Client: The target is large ribosomal subunit protein bL21: MYAVIATGGKQYKVQEGDAIYVEKIAAEVDSTIELNEVLAVSKEDGLVLGKPVVEGAKVVAKVEAQGKSKKIIVFKYKRKKDYRRKRGHRQAYTKLVIEKIQA

The starting nanobody, numbered sequentially like the target, is: EVQLVESGGGLVQAGGSLRLFCAASGFTVSDYNMAWLRQAPGKRREWVAMIDRENIIAYADSVKDRFTISRDNAKNTVSLQMNSLKPEDTAIYFCAASLINDPDYDSKDYHWGQGTQVTVSS

Computed backbone of the complex, before any changes:
């Protein structure tokens, strides 16, 4: 069984036990997350598609980590260096471990 | 001007229930990440529950399955239903709002209410 969920403007195909990296969610590490934007659930008896979401479906996950990725760009564009340093923000992410798909 | 006003706190026996409300003005609650935090005397502020702009709901392990956060867009409020209360739930409960999805942010990056006292007696 898998589900397709949406968060942070992106979609993720997940199964129980999967780890995914999503846009930052304002929750502490070890928190239990309920992801309610479930676009599809694949079951033994077929695929259930949402309109736009599957009513009553949720994905339960645990926050395993909160972090910021550092994108190292090796450039020789001197005029862009100051611009990059002012805007060179590391992209925040939340690592989730999928615990349960409730459909 | 952004304002948050908590209500519904009080004294309750262990095992009892209480519902907190957070009334928001100056913004729409569905446009913000809304959270409840609490602070017991002599302790640091503890995150409790969150409902974000994408309707993602999260709970601290200590309150999971006992507390329920919800949002009423028509009344522009967020509520926290607290069941099976324990003496360790005694604290001042704060409602908070932010447009930022980073829990590591300084508390000044949030709009805060003044808090409501919850006291759970044994």
């Amino acid at each position: 069984m898998y589900a397709v969920i949406a968060t942070g403007g992106k979609q993720y195909k997940v199964q129980e036990g999967d780890a995914i990296y999503v846009e930052k969610i304002a929750a502490e590490v070890d928190s239990t997350i309920e992801l309610n934007e479930v676009l599809a659930v694949s079951k033994e008896d077929g695929l259930v598609l949402g309109k736009p979401v599957v009513e009553g479906a949720k994905v339960v996950a645990k926050v395993e980590a909160q972090g910021k990725s550092k994108k190292i760009i090796v450039f020789k564009y001197k005029r862009k260096k100051d611009y990059r340093r002012k805007r060179g923000h590391r992209q925040a992410y939340t690592k989730l471990v999928i615990e349960k798909i409730q459909a | 001007e952004v304002q948050l006003v908590e209500s519904g706190g009080g004294l309750v026996q262990a095992g009892g229930s209480l519902r907190l409300f957070c009334a928001a003005s100056g913004f729409t609650v569905s446009d913000y990440n809304m959270a409840w935090l609490r602070q017991a005397p002599g302790k640091r502020r503890e995150w409790v529950a969150m409902i974000d702009r994408e309707n993602i709901i999260a709970y601290a392990d200590s309150v999971k399955d006992r507390f329920t956060i919800s949002r009423d867009n028509a009344k522009n409020t967020v509520s926290l239903q607290m069941n099976s209360l324990k003496p360790e739930d005694t604290a001042i409960y704060f409602c908070a709002a932010s447009l930022i999805n980073d829990p590591d942010y300084d508390s000044k990056d949030y709009h805060w209410g003044q808090g409501t006292q919850v006291t759970v007696s044994s």

Consultant: All structures and outcomes here are computed, so each verdict reflects a predicted interface score rather than a measured affinity.

Client: What does Pro103→Glu do in the binder's CDR3?

Consultant: It is expected to enhance affinity. Proline rests against target Lys24, Ala26, Ala27 and Gln66. Glutamate keeps the last three contacts and forms a salt bridge with Lys24, a charge pairing that probably explains the gain. This variant becomes the working design.

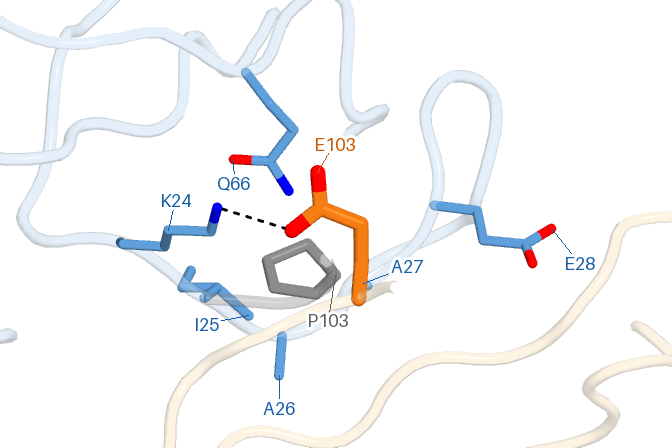
Pro103→Glu near Lys24, Ala26, Ala27 and Gln66, with the old side chain gray, the new one orange and target residues blue. Only one of the repeated predictions is pictured each time, with dashes for its possible hydrogen bonds; the description keeps to bonds found in a majority of the models.

Client: What about Asp52→Asn in CDR2 with Leu99→Thr in CDR3?

Consultant: The predicted effect is positive, and both replacements are kept. Neither position steadily touches the target, before or after. Binder Glu103 shifts its packing from target Ala27 to Lys24, but the contacts offer no clear explanation.

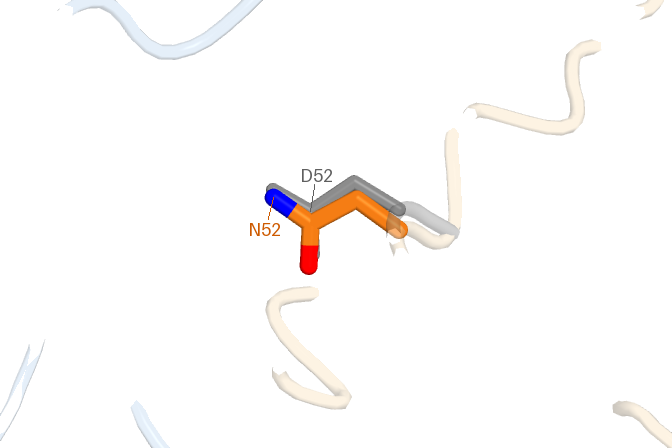
Asp52→Asn, with no target residue close enough to draw.

Client: And Tyr59→Leu in CDR2?

Consultant: The score is essentially unchanged, so Tyr59 stays. Both residues hydrogen-bond to target Thr32 backbone to backbone, which presumably makes the side chain less important.

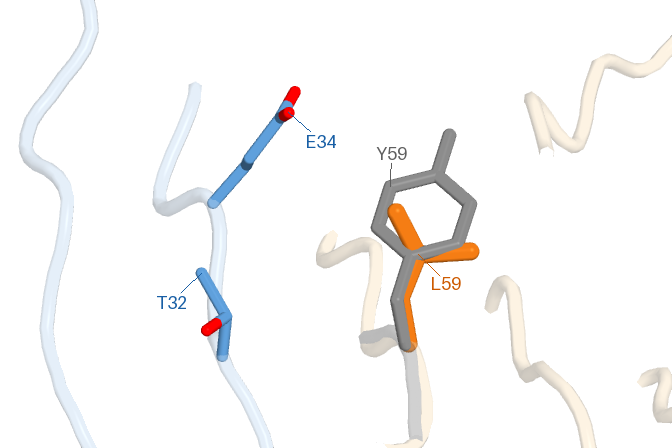
Tyr59→Leu beside target Thr32 and Glu34.

Client: How does Ala58→Lys fare, one position earlier?

Consultant: It brings a large predicted loss. Alanine lightly brushes target Ala27, Thr32 and Ile33, whereas the variant cannot be placed reliably on the target. A long, charged side chain probably cannot fit where the methyl group sits.

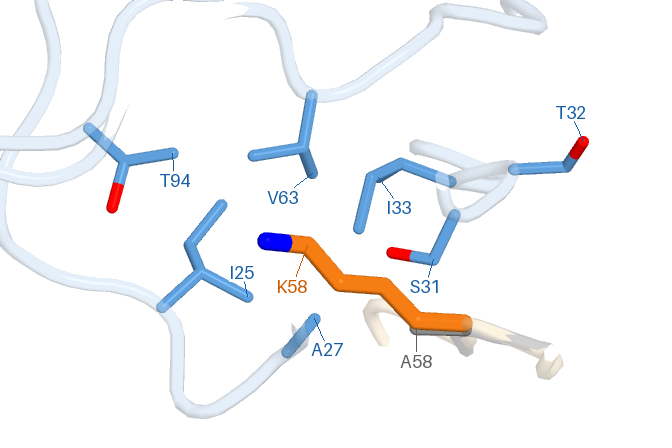
Ala58→Lys overlaid on the earlier design's pose, near target Ala27, Thr32 and Ile33.

Client: What happens with Thr99→Lys and Glu103→Pro in CDR3?

Consultant: That variant is inferior to the working design by the score. Position 99 still has no stable contact. Proline lies against target Lys24, Ala26 and Gln66 but cannot form the salt bridge. That loss is the likely cause, though the new lysine may contribute.

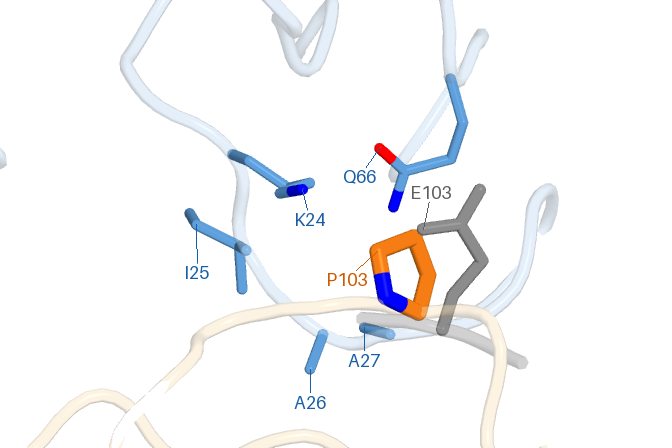
Glu103→Pro near target Lys24, Ala26 and Gln66.

Client: And Asp109→Gly, further along CDR3?

Consultant: The predicted effect is neutral, and the working design stands. Neither residue engages the target steadily, so removing the charge appears to cost little.

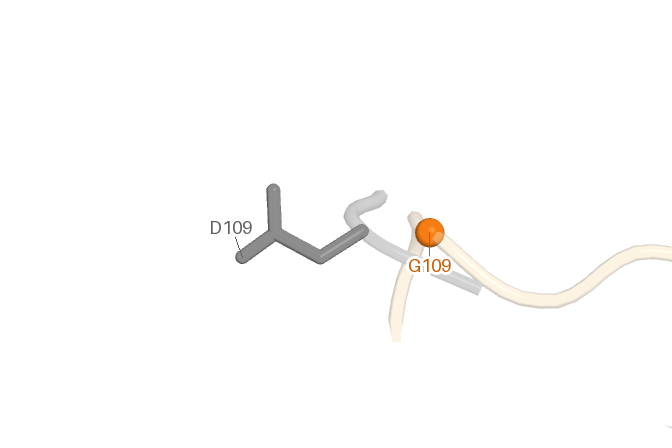
Asp109→Gly, with no target residue within drawing range.

Client: Suppose Ala58→Lys comes with Asp102→Val in CDR3?

Consultant: The pair is expected to reduce affinity sharply. Binder Asp102 only grazes target Ala26, and the variant has no dependable bound structure. Lys58 causes a large predicted loss alone, so it could account for this one; the valine's effect is unknown.

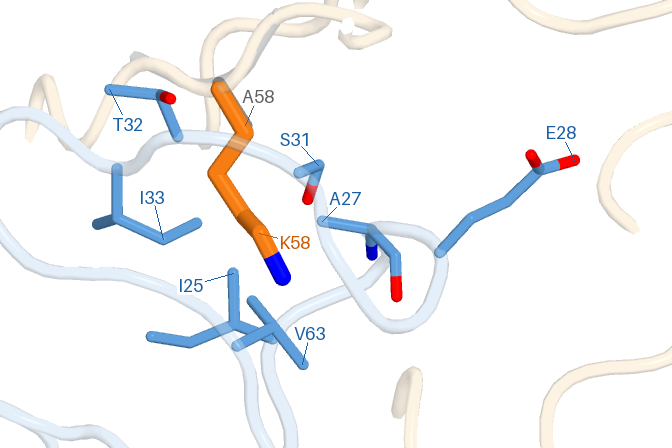
Ala58→Lys superimposed on the earlier design's pose, beside target Ala27, Thr32 and Ile33.

Client: What does Tyr110→Trp do in CDR3?

Consultant: It scores about the same and is not adopted. Either ring just reaches target Ala26, so the larger aromatic surface apparently finds little more to cover.

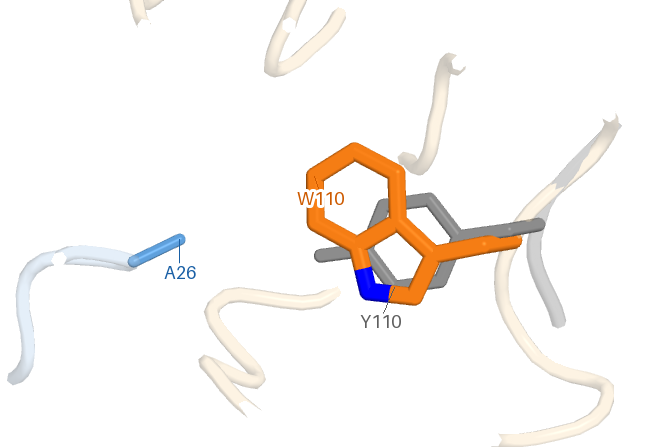
Tyr110→Trp beside target Ala26.

Client: How about Glu54→Arg in CDR2 with Glu103→Met?

Consultant: This is a predicted loss. Binder Glu54 nestles against target Thr7 and hydrogen-bonds to it and to the Gly8 backbone; arginine only skims that area. Methionine contacts target Ala26, Ala27 and Glu28 but gives up the Lys24 salt bridge. Binder Tyr105 also loses its hydrogen bond to the target's Ala26 backbone. Removing either carboxylate could be responsible.

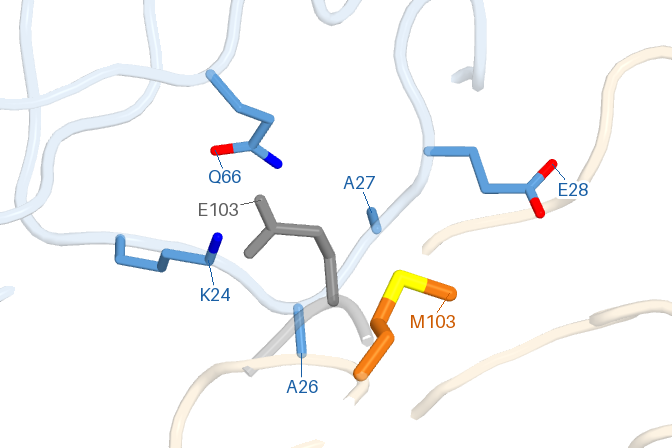
Glu103→Met near target Lys24, Ala26, Ala27 and Glu28.

Client: And Asn55→Pro in CDR2 with Tyr105→His in CDR3?

Consultant: The predicted effect is negative. Proline loses the hydrogen bond from the binder's backbone to target Asn36, and histidine loses the bond to target Ala26. Binder Glu54 also ends up near target Glu37, a like charge. Proline's rigid ring may distort CDR2, but neither replacement is tested alone.

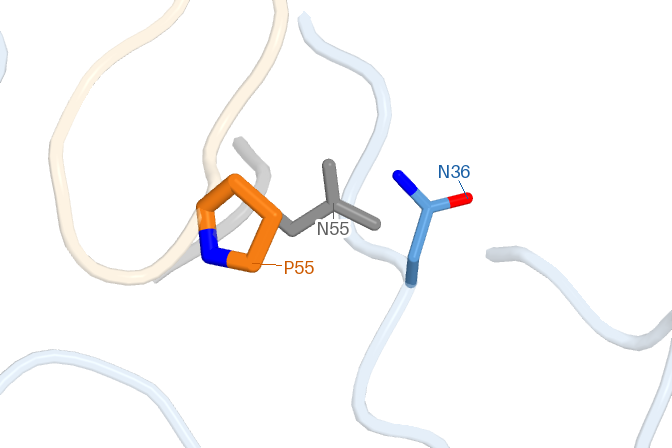
Asn55→Pro beside target Asn36.

Client: What about Asn33→Val, Glu54→Tyr, Asp102→Asn and Tyr110→Leu, spanning all three CDRs?

Consultant: Together they are far inferior by the score, with no trustworthy placement on the target. Three of the original residues merely graze target Ala26, while Glu54 bonds to target Thr7 and Gly8. That makes Tyr54 a plausible but unproven cause.

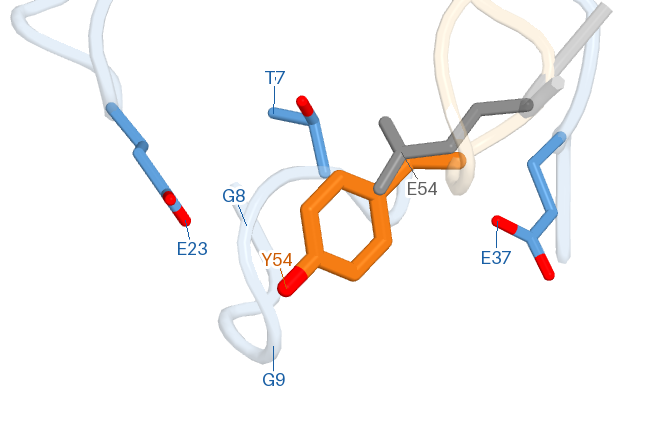
Glu54→Tyr near target Thr7, Gly8 and Glu37.

Client: And Glu54→Ser, Asn55→Tyr, Ile56→Met and Ile57→His, all within CDR2?

Consultant: A steep drop in affinity is predicted, and the binding arrangement becomes uncertain. The original stretch hydrogen-bonds to target Thr7, Gly8, Glu34 and Asn36, while Ile56 sits against the target's hydrophobic Ile25 and Leu35. Changing it wholesale probably disturbs several interactions.

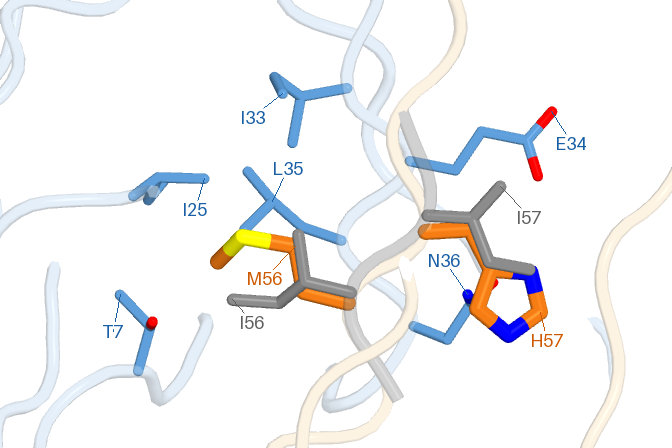
Ile56→Met and Ile57→His near target Ile25, Glu34 and Leu35.

Client: What comes of Ile56→Ser, Ile57→Thr, Asp102→Tyr and Glu103→Tyr?

Consultant: The predicted effect is strongly negative, and no reliable complex emerges. Small, polar serine seems a poor partner for target Ile25 and Leu35, and tyrosine lacks the charge that pairs with target Lys24. The individual effects cannot be separated.

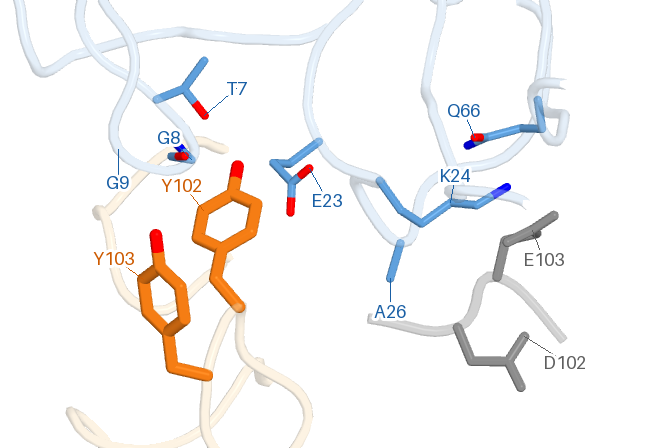
Glu103→Tyr and Asp102→Tyr overlaid on the earlier design's pose, near target Lys24, Ala26 and Gln66.

Client: How about Tyr32→Trp in CDR1 with Tyr105→Leu, Asp109→Gly and Tyr110→Trp?

Consultant: This is a predicted gain, and all four enter the working design. The contacts do not explain it: positions 32 and 109 still lack steady partners, Trp110 only brushes target Ala26, and Leu105 gives up the hydrogen bond to that residue. Gly109 and Trp110 are each neutral alone, which points to Trp32, Leu105 or a combined effect.

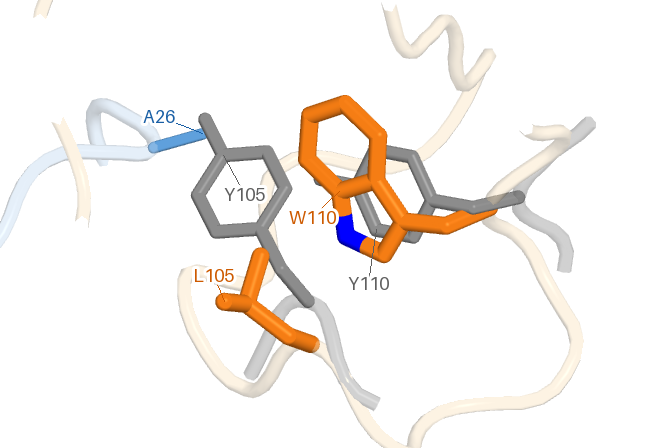
Tyr105→Leu and Tyr110→Trp beside target Ala26.

Client: What does Ile57→Trp do in CDR2?

Consultant: It is expected to reduce affinity, so Ile57 stays. Tryptophan keeps the backbone hydrogen bond with target Glu34 and adds packing against it. The contacts leave the loss unexplained, though the bulky ring may fit awkwardly.

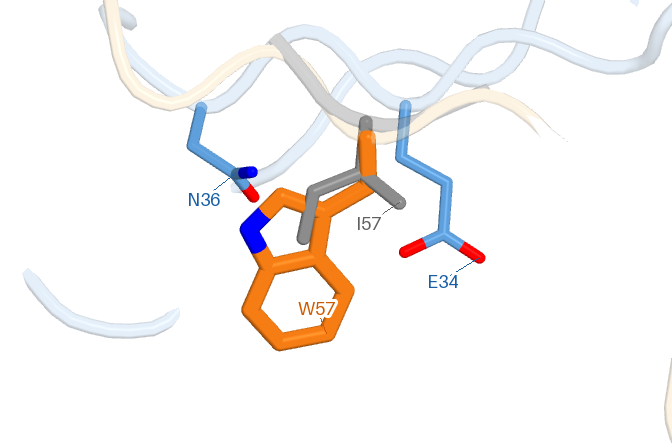
Ile57→Trp beside target Glu34 and Asn36.

Client: And Glu54→Asp with Ile57→Pro?

Consultant: The predicted loss is large, leaving no credible bound arrangement. Proline has no backbone NH and may break the pairing with target Glu34, while the shorter aspartate may not reach target Thr7 and Gly8. Either could be decisive.

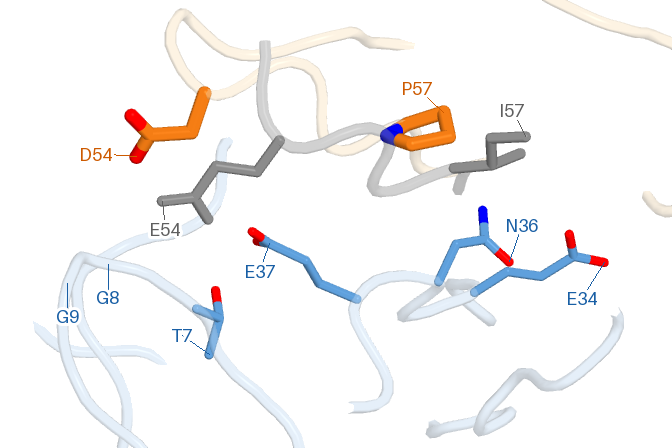
Glu54→Asp and Ile57→Pro near target Thr7, Gly8 and Glu34.

Client: Which design is best overall?

Consultant: The one carrying Tyr32→Trp, Asp52→Asn, Leu99→Thr, Pro103→Glu, Tyr105→Leu, Asp109→Gly and Tyr110→Trp. It is far superior to the start by the score, and its interface is confidently predicted.

Its sequence is: EVQLVESGGGLVQAGGSLRLFCAASGFTVSDWNMAWLRQAPGKRREWVAMINRENIIAYADSVKDRFTISRDNAKNTVSLQMNSLKPEDTAIYFCAASTINDEDLDSKGWHWGQGTQVTVSS

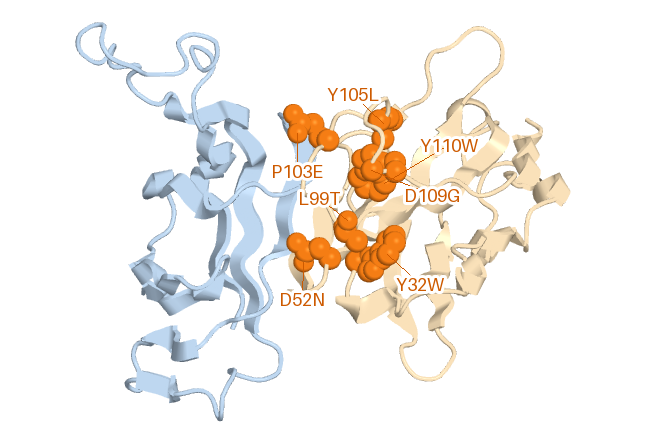
The final complex, with the target pale blue, the binder pale orange and side chains that differ from the start as orange spheres.

Client: What does this target want from a binder?

Consultant: The predictions favor a CDR2 that runs along a target strand, with binder Ile57 and Tyr59 bonding backbone to backbone with target Glu34 and Thr32, and the Asn55 backbone reaching target Asn36. They suggest keeping a small residue at binder position 58, a hydrophobic one at 56 against target Ile25 and Leu35, and glutamate at 54 for target Thr7 and Gly8. The last two preferences rest on combined replacements.

In CDR3, they favor glutamate at 103 to pair with target Lys24, whose backbone also bonds to binder Asn101. Framework residues Trp47, Asp61 and Lys64 meet target Glu28, Lys62 and Thr32 respectively, but no variant tests them.

Binder positions 59, 109 and 110 tolerate the single replacements tried, and changes outside the main contacts can bring predicted gains. The predictions argue against lysine at 58 and tryptophan at 57 and, less directly, against proline at 55 or 57 and losing either glutamate at 54 or 103.